Fitting a nanobody to a bacterial CutC homolog

How can one binder suit a surface where greasy side chains sit among charged and polar ones? This site on the bacterial copper homeostasis protein CutC homolog mixes methionine, isoleucine and leucine with acids and amides, and any polar group that loses its water needs a new partner.

Target sequence: MTITIREAAVDSVEAAKQARRKGANRIELSSHLELGGLTPDTRTIIDTLMAVEDVPVVIMVRPRGGDFAYDDAELQQMQDSLQQIADLGGQYVTFGVVRNHQLDFDAMMLLINHAHELHLEVIMHMAFDHIAQESQQNVMQWLSDHHVKRILTHGGMLETPITDLLSELQTLVNTSPPDLTILPGGGVTVANAQRIANTLGVTEVHGSKIV

Starting nanobody: QVQLQESGGGLVQAGGSLRLSCAASERDPGTIITGWFRQGPGKEREFAAAIASRGGSTYYADSVKGRFTISRDNDKNTVYLQMNSLKPDDTAVYYCAAEVRRPGGGGLLSRIDYYWGQGTQVTVSS

Predicted starting complex, target first:
Amino acid sequence: MTITIREAAVDSVEAAKQARRKGANRIELSSHLELGGLTPDTRTIIDTLMAVEDVPVVIMVRPRGGDFAYDDAELQQMQDSLQQIADLGGQYVTFGVVRNHQLDFDAMMLLINHAHELHLEVIMHMAFDHIAQESQQNVMQWLSDHHVKRILTHGGMLETPITDLLSELQTLVNTSPPDLTILPGGGVTVANAQRIANTLGVTEVHGSKIV
Amino acid sequence: QVQLQESGGGLVQAGGSLRLSCAASERDPGTIITGWFRQGPGKEREFAAAIASRGGSTYYADSVKGRFTISRDNDKNTVYLQMNSLKPDDTAVYYCAAEVRRPGGGGLLSRIDYYWGQGTQVTVSS
């Protein structure tokens, strides 16, 4: 499989520029990658969008570290972030709300509807891996029905190397709706990306060391 | 197509002021952000200031916050950068830039086009 998209996870404009120079085709922009990525500040968003204008920039919407079970105040912060990202010229956002190993459908609906009103495209990130395995197929269909474009997934918990999760990832790839892209990440690097893409039959990969 | 023309650069002593102008060739209702980037000698281009079309919110790099003020005159399709308390480190070529949303994406996807001016030199002597 030819890799057509190498999405680099970065948390600064300088890292975004470097990843682009090294051949990244898409940027995922966060702050605080040591916490798994949080919403970047407005200066970082503007600077990055205009510095790497020739590739898509996916902007993290995540108000805190830890779990993905957000309360009403945190959901309001996420909605404020969506509006702010749109006002700054962002086009792509990533978020996920998961509670008790299930997708929080009400929160996801609220955020997706708001993002779409703002002409933002929505990606689901690795919060997906916290959903109970027996529910993941129904969640993929639901996300596709609500026009989510992509799921970033490790195929399981990050403590397990991605090479031990290839059968789980293969199942997600083989059973995903046609309009939904399965994006492998977490331990995908320049050294192993082609092997993983060949094994899974995918053309898109994600990592902090993907270039 | 929008064309951006900078003016107002020049030589100024430290502590002085300059006002840069960025005139757009036409009003484009798709304009989202207009702003200024700068590139000093031997440095990479960096963000300085921006103004949003929606709500007129302004954004500043930390290095210029409190000294520079960005503003817009919609009747003249012009964005201004008032630069006060100038320092030798502010010496740079200043580029006007704009983000413009284009129709023609599917309802959920919009295309953003980016436009850059030619640049205007600001030199701050010590």
């Amino acid at each position: 499989m030819t890799i057509t998209i190498r999405e680099a996870a970065v948390d600064s404009v300088e890292a975004a520029k470097q990843a682009r120079r090294k051949g990244a085709n898409r940027i995922e922009l966060s702050s605080h990658l040591e916490l798994g990525g949080l919403t970047p500040d407005t200066r970082t968003i503007i600077d990055t969008l205009m510095a790497v204008e020739d590739v898509p920039v996916v902007i993290m919407v995540r108000p805190r570290g830890g779990d993905f079970a957000y309360d009403d105040a945190e959901l309001q912060q996420m909605q404020d972030s969506l509006q702010q990202i749109a006002d700054l010229g962002g086009q792509y956002v990533t978020f996920g709300v998961v509670r008790n190993h299930q997708l929080d459908f009400d929160a996801m609906m609220l955020l997706i509807n708001h993002a779409h009103e703002l002409h933002l495209e929505v990606i689901m990130h690795m919060a997906f891996d916290h959903i109970a395995q027996e529910s993941q197929q129904n969640v993929m269909q639901w996300l596709s029905d609500h026009h989510v474009k992509r799921i970033l997934t490790h195929g399981g918990m990050l403590e397990t190397p991605i090479t031990d999760l290839l059968s789980e990832l293969q199942t997600l790839v083989n059973t995903s709706p046609p309009d939904l892209t399965i994006l492998p990440g977490g331990g995908v690097t320049v050294a192993n990306a082609q092997r993983i893409a060949n094994t899974l039959g995918v053309t898109e990969v994600h990592g902090s060391k993907i270039v | 197509q929008v064309q951006l023309q900078e003016s107002g650069g020049g030589l100024v002593q430290a502590g002085g002021s300059l006002r840069l102008s960025c005139a757009a060739s036409e009003r484009d209702p798709g304009t989202i952000i207009t702003g200024w980037f700068r590139q000093g000698p031997g440095k990479e281009r960096e963000f300085a200031a921006a103004i949003a079309s929606r709500g007129g919110s302004t954004y500043y790099a930390d290095s210029v916050k409190g000294r520079f003020t960005i503003s817009r005159d919609n009747d003249k399709n012009t964005v201004y950068l008032q630069m006060n308390s100038l320092k030798p480190d502010d010496t740079a070529v200043y580029y006007c830039a704009a983000e413009v949303r284009r129709p023609g994406g599917g309802g959920l996807l919009s295309r953003i086009d980016y436009y850059w001016g030619q640049g205007t030199q600001v030199t701050v002597s010590s």

Every structure and outcome here is computed, and none is measured. Numbering runs sequentially along each chain, not by an antibody scheme. All substitutions are in the binder, and each round is compared with the reference, the best design so far.

Q: Tyr114, in the binder's CDR3 loop, rests against target Met50 and Glu53. Should Y114S bind worse than the starting design?

A: Yes, it is predicted to be far worse, and no reliable pose emerges. Serine is probably too small to replace the ring against the methionine.

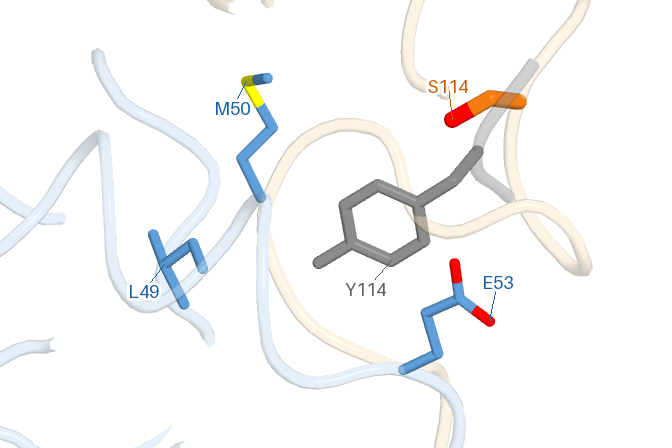
Y114S beside target Leu49, Met50 and Glu53, with the old side chain gray, the new one orange and target residues blue. Here and below, any dashes link polar atoms that lie close in one sampled model; the description keeps to bonds found in a majority of the models.

Q: I33N/Y114D replaces CDR1's Ile33, which touches target Leu88, along with the same tyrosine. Is it beneficial, detrimental or neutral?

A: Strongly detrimental, by prediction. The binder again cannot be placed with confidence. Losing nonpolar surface is a likely cause, though the two effects cannot be separated.

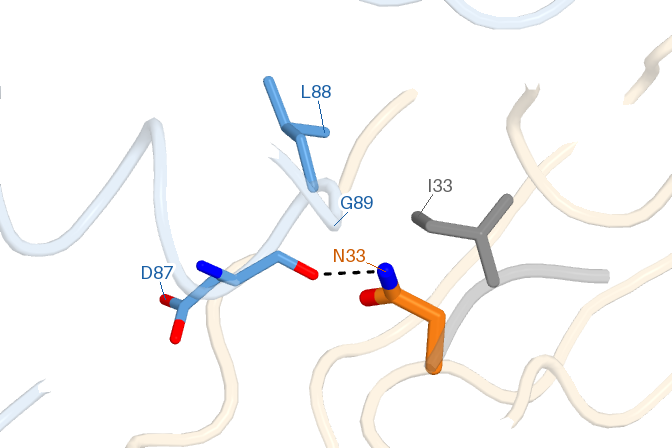
I33N with target Asp87, Leu88 and Gly89.

Q: Ser110 in CDR3 makes a backbone hydrogen bond to target Gln91. Would you expect S110F to loosen the binder's hold?

A: No, the modelled hold is about unchanged. The bond persists, and Phe110 and binder Leu109 settle against Gln91, while binder Ile32 and Ile112 lose contacts. The starting design remains the reference.

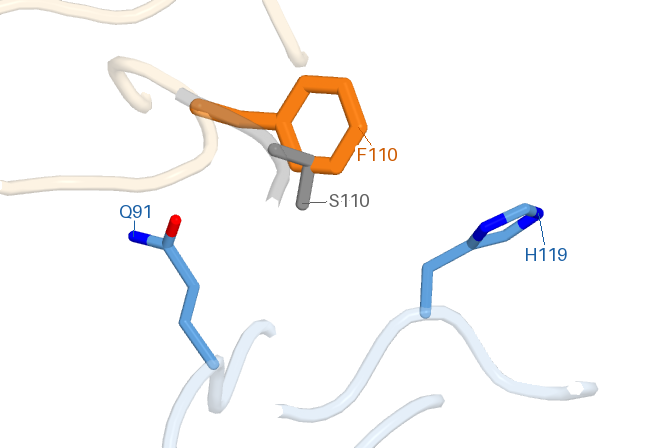
S110F with target Gln91 and His119.

Q: Ser57 in CDR2 has no steady partner, and Glu99 in CDR3 lies against target Met50. Is S57R/E99I a stronger or a weaker candidate?

A: Far stronger, by prediction, and it becomes the reference. Arg57 lies along target Gln83 and forms a salt bridge with Asp87, while Ile99 meets target Ile46. Binder Ile32, Ile33 and Tyr59 give up some packing. Pairing a charge and removing an acid from a greasy patch may both help.

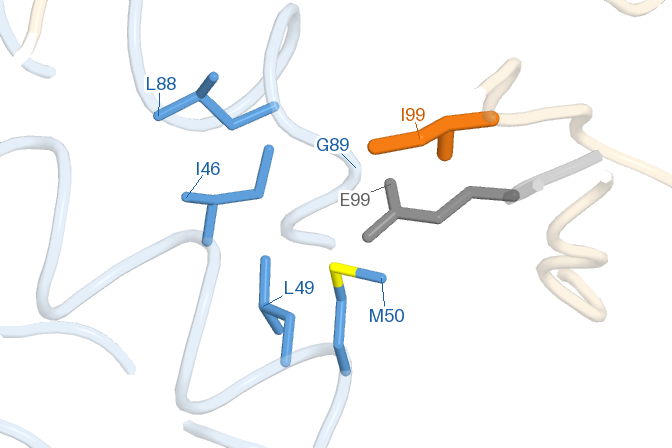
E99I among target Ile46, Leu49, Met50, Leu88 and Gly89.

Q: Binder Ser110 still bonds through its backbone to target Gln91. What would S110R do to binding strength?

A: Probably nothing, the modelling says, so serine stays. Arginine keeps that bond, touches target His119 and hydrogen-bonds to its backbone, yet the additions bring no evident gain.

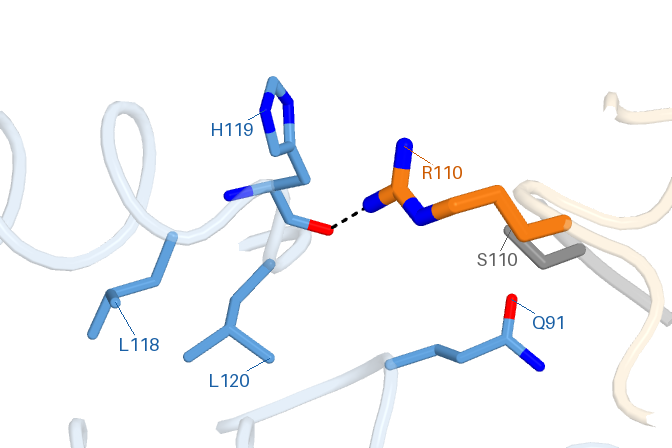
S110R with target Gln91, Leu118, His119 and Leu120.

Q: Gly30 in CDR1 has no lasting contact, and Leu108 in CDR3 leans on target Pro56. Should G30N/L108Y bind worse than the reference?

A: No, it is predicted to bind better, and both substitutions carry forward. Asn30 finds no partner, Tyr108 only grazes target Gln91, and binder Ile33 now meets target Asp87. These contacts do not readily explain the gain.

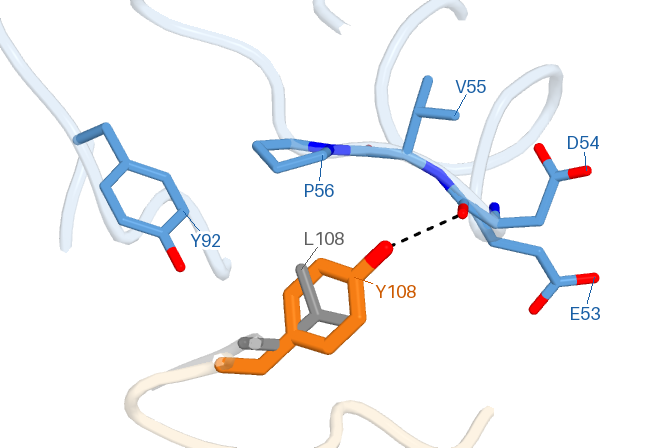
L108Y with target Glu53, Asp54, Val55, Pro56 and Tyr92.

Q: Binder Ile33 touches target Asp87, and binder Tyr114 covers target Met50. Which label fits I33V/Y114W: beneficial, detrimental or neutral?

A: Neutral, as computed, and neither is kept. Val33 touches target Leu88, and Trp114 spreads over target Leu49, Met50 and Glu53. Tyrosine may already supply enough ring surface.

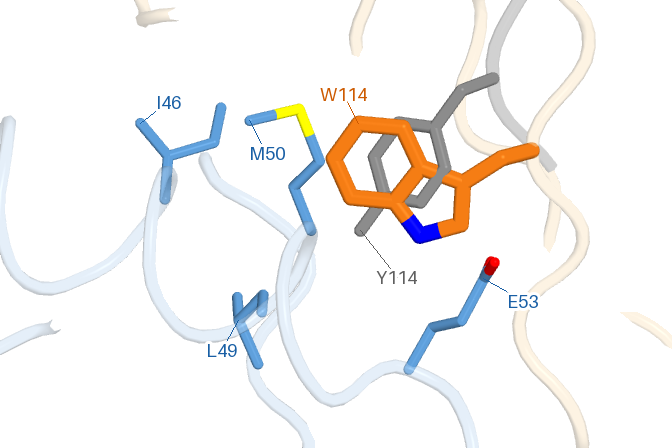
Y114W with target Ile46, Leu49, Met50 and Glu53.

Q: Binder Arg57 engages target Gln83 and Asp87, while Tyr114 sits on target Met50. Would R57Y/Y114W loosen the hold?

A: Yes, the predicted hold loosens greatly. Tyr57 has no stable contact, whereas Trp114 stays on Met50. Since the previous round tolerates tryptophan, the lost salt bridge is the likelier cause.

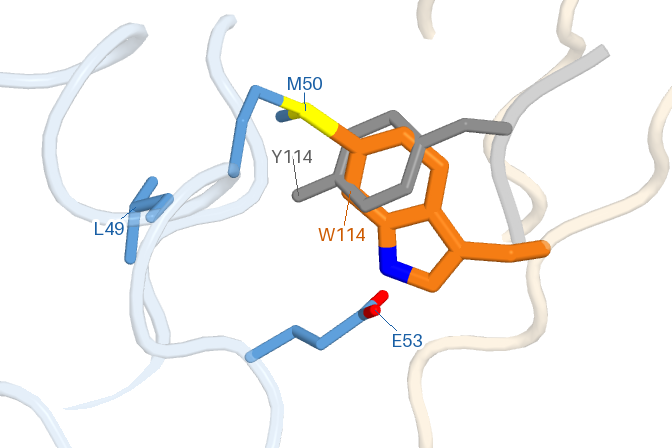
Y114W with target Leu49, Met50 and Glu53.

Q: R57H/R101Y replaces that same arginine and CDR3's Arg101, which hydrogen-bonds to the backbone of target Ala86. Is this candidate stronger or weaker?

A: Much weaker, it seems from the prediction. His57 reaches target Gln83 but makes no salt bridge, Tyr101 has no steady partner, and binder Phe47 loses its backbone bond to target Asp47. Removing either arginine could be responsible.

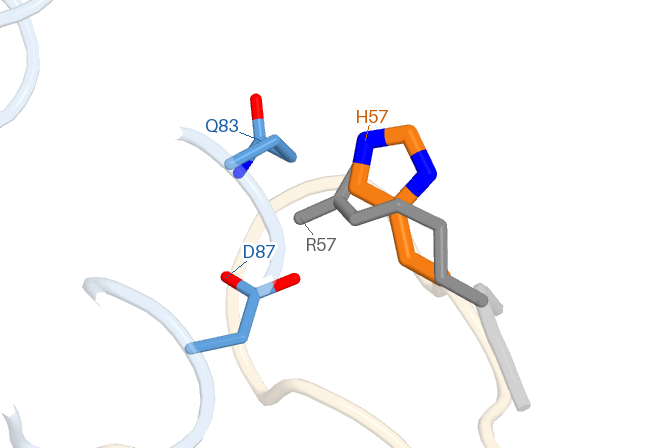
R57H with target Gln83 and Asp87.

Q: With binder Ser110 bonded to target Gln91 as before, what would you expect S110F to do in the current reference?

A: Probably nothing to predicted binding, and it is not adopted. The ring now lies on target His119 and the backbone bond survives, suggesting that this side chain matters little.

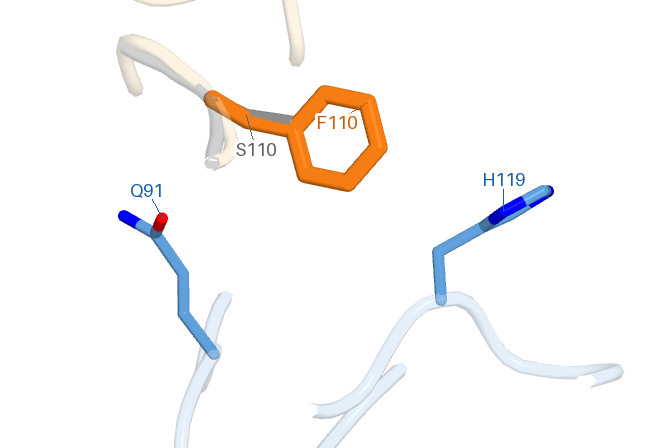
S110F with target Gln91 and His119.

Q: Tyr59 in CDR2 contacts target Thr42, Gln84 and Asp87, and hydrogen-bonds to the last. Should Y59K bind worse than the reference?

A: Yes, far worse in the prediction, with no dependable pose. A positive charge near an aspartate sounds attractive, but flexible lysine probably cannot reproduce the ring's packing and well-placed hydroxyl.

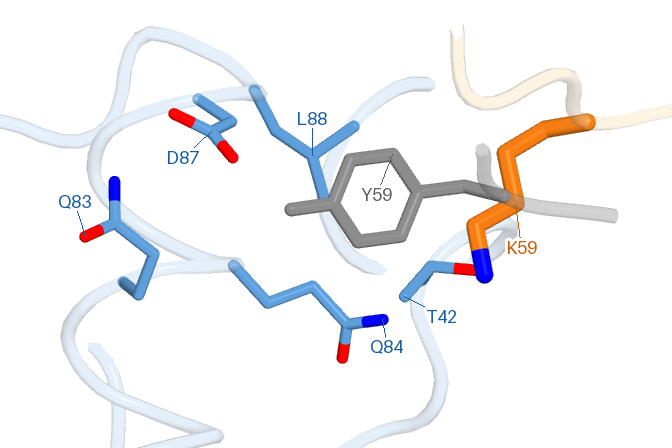
Y59K with target Thr42, Gln83, Gln84, Asp87 and Leu88.

Q: Binder Tyr108 brushes target Gln91, to which Ser110 bonds. Is Y108Q/S110G beneficial, detrimental or neutral?

A: Neutral in the model, so the reference stands. Gln108 has no regular partner, and Gly110 preserves the backbone bond, which needs no side chain.

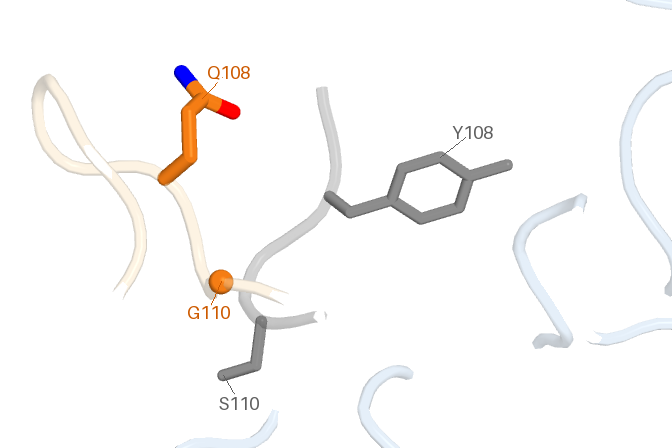
Y108Q/S110G with the old binder laid onto the new pose and no target residue near enough to draw.

Q: Binder Ser110 bonds to target Gln91, and Tyr114 rests on target Met50. Would you expect S110D/Y114L to loosen the hold?

A: Yes, the computed hold is far looser. Both contacts survive, so they do not explain it. Leucine may be a poor stand-in for a ring, or an acid may be unwelcome at the otherwise tolerant position 110.

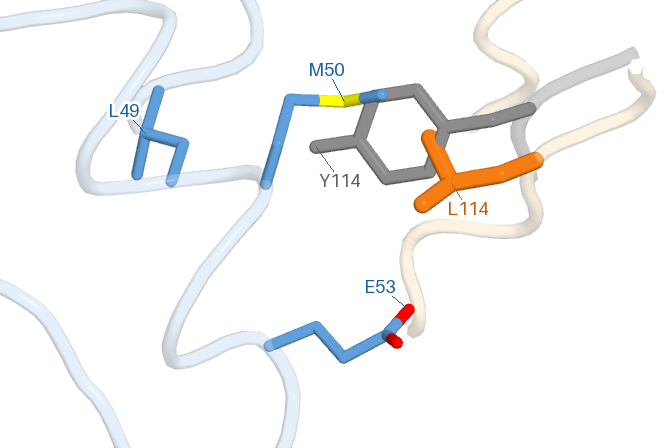
Y114L with target Leu49, Met50 and Glu53.

Q: Binder Ile33 presses against target Asp87. Would I33A make a stronger or a weaker candidate?

A: Stronger, as predicted here, and it becomes the reference. Ala33 scarcely reaches Asp87, and binder Ile99 shifts from target Ile46 to Leu88. Less greasy bulk may suit an aspartate that also partners binder Arg57 and Tyr59.

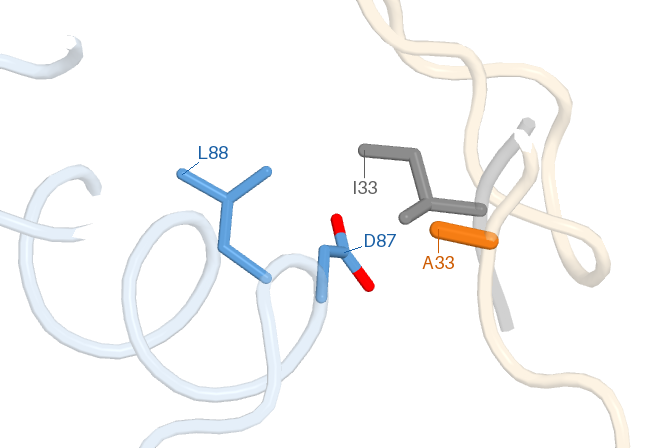
I33A with target Asp87 and Leu88.

Q: Binder Arg57 meets target Gln83 and Asp87, and Tyr114 meets target Met50 and Glu53. What would R57I/Y114D do to binding strength?

A: Weaken it greatly, according to the prediction, which yields no trustworthy pose. Isoleucine cannot form the salt bridge, and aspartate would put a negative charge near Glu53, so both plausibly contribute.

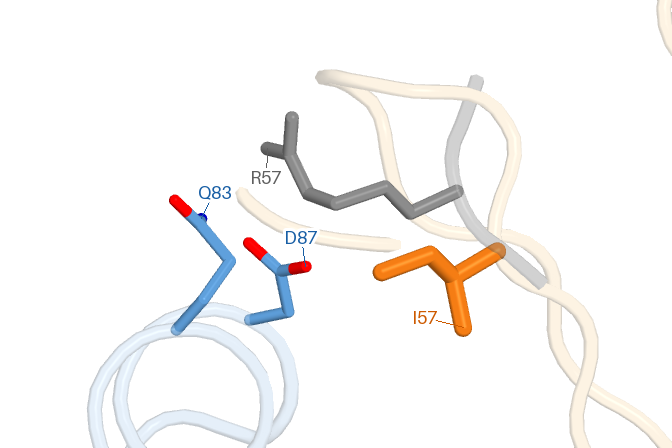
R57I with target Gln83 and Asp87.

Q: Binder Tyr108 now lies on target Val55 and Pro56 and bonds to the Asp54 backbone, while binder Leu109 makes a backbone bond to target Tyr92. Should Y108W/L109K bind worse?

A: No, predicted binding is about the same, and the reference stays. Those contacts give way to a salt bridge from Lys109 to target Glu121, which Trp108 just skims. Gains and losses may cancel.

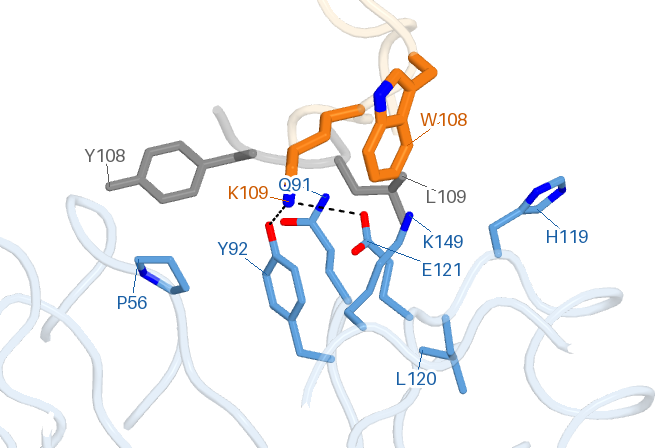
Y108W/L109K with target residues including Pro56, Gln91, Tyr92 and Glu121.

The best design overall carries G30N/I33A/S57R/E99I/L108Y. It has a confidently modelled interface and is predicted to bind far better than the start.

Final sequence: QVQLQESGGGLVQAGGSLRLSCAASERDPNTIATGWFRQGPGKEREFAAAIASRGGRTYYADSVKGRFTISRDNDKNTVYLQMNSLKPDDTAVYYCAAIVRRPGGGGYLSRIDYYWGQGTQVTVSS

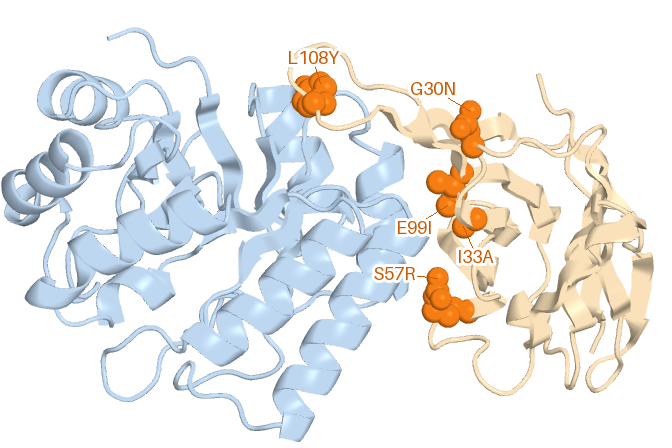
The whole final complex, with the target pale blue, the binder pale orange and side chains that differ from the start as orange spheres.

The predictions favor a binder that serves two patches. Around target Asp87, they favor arginine at 57 for a salt bridge, tyrosine at 59 for packing and a hydrogen bond, and a small alanine at 33. Over target Ile46, Met50 and Leu88, they favor an aromatic ring at 114 and apparently a nonpolar residue at 99, though Ile99 is only tested together with Arg57. The binder's framework residues Phe37, Phe47 and Trp116, never varied, also cover this patch.

Binder position 110 bonds through its backbone and accepts side chains from none to bulky, while 108 also seems permissive. The predictions argue against replacing Arg57 or Tyr59, putting a small, acidic or aliphatic residue at 114, and assuming that extra contacts alone improve a design.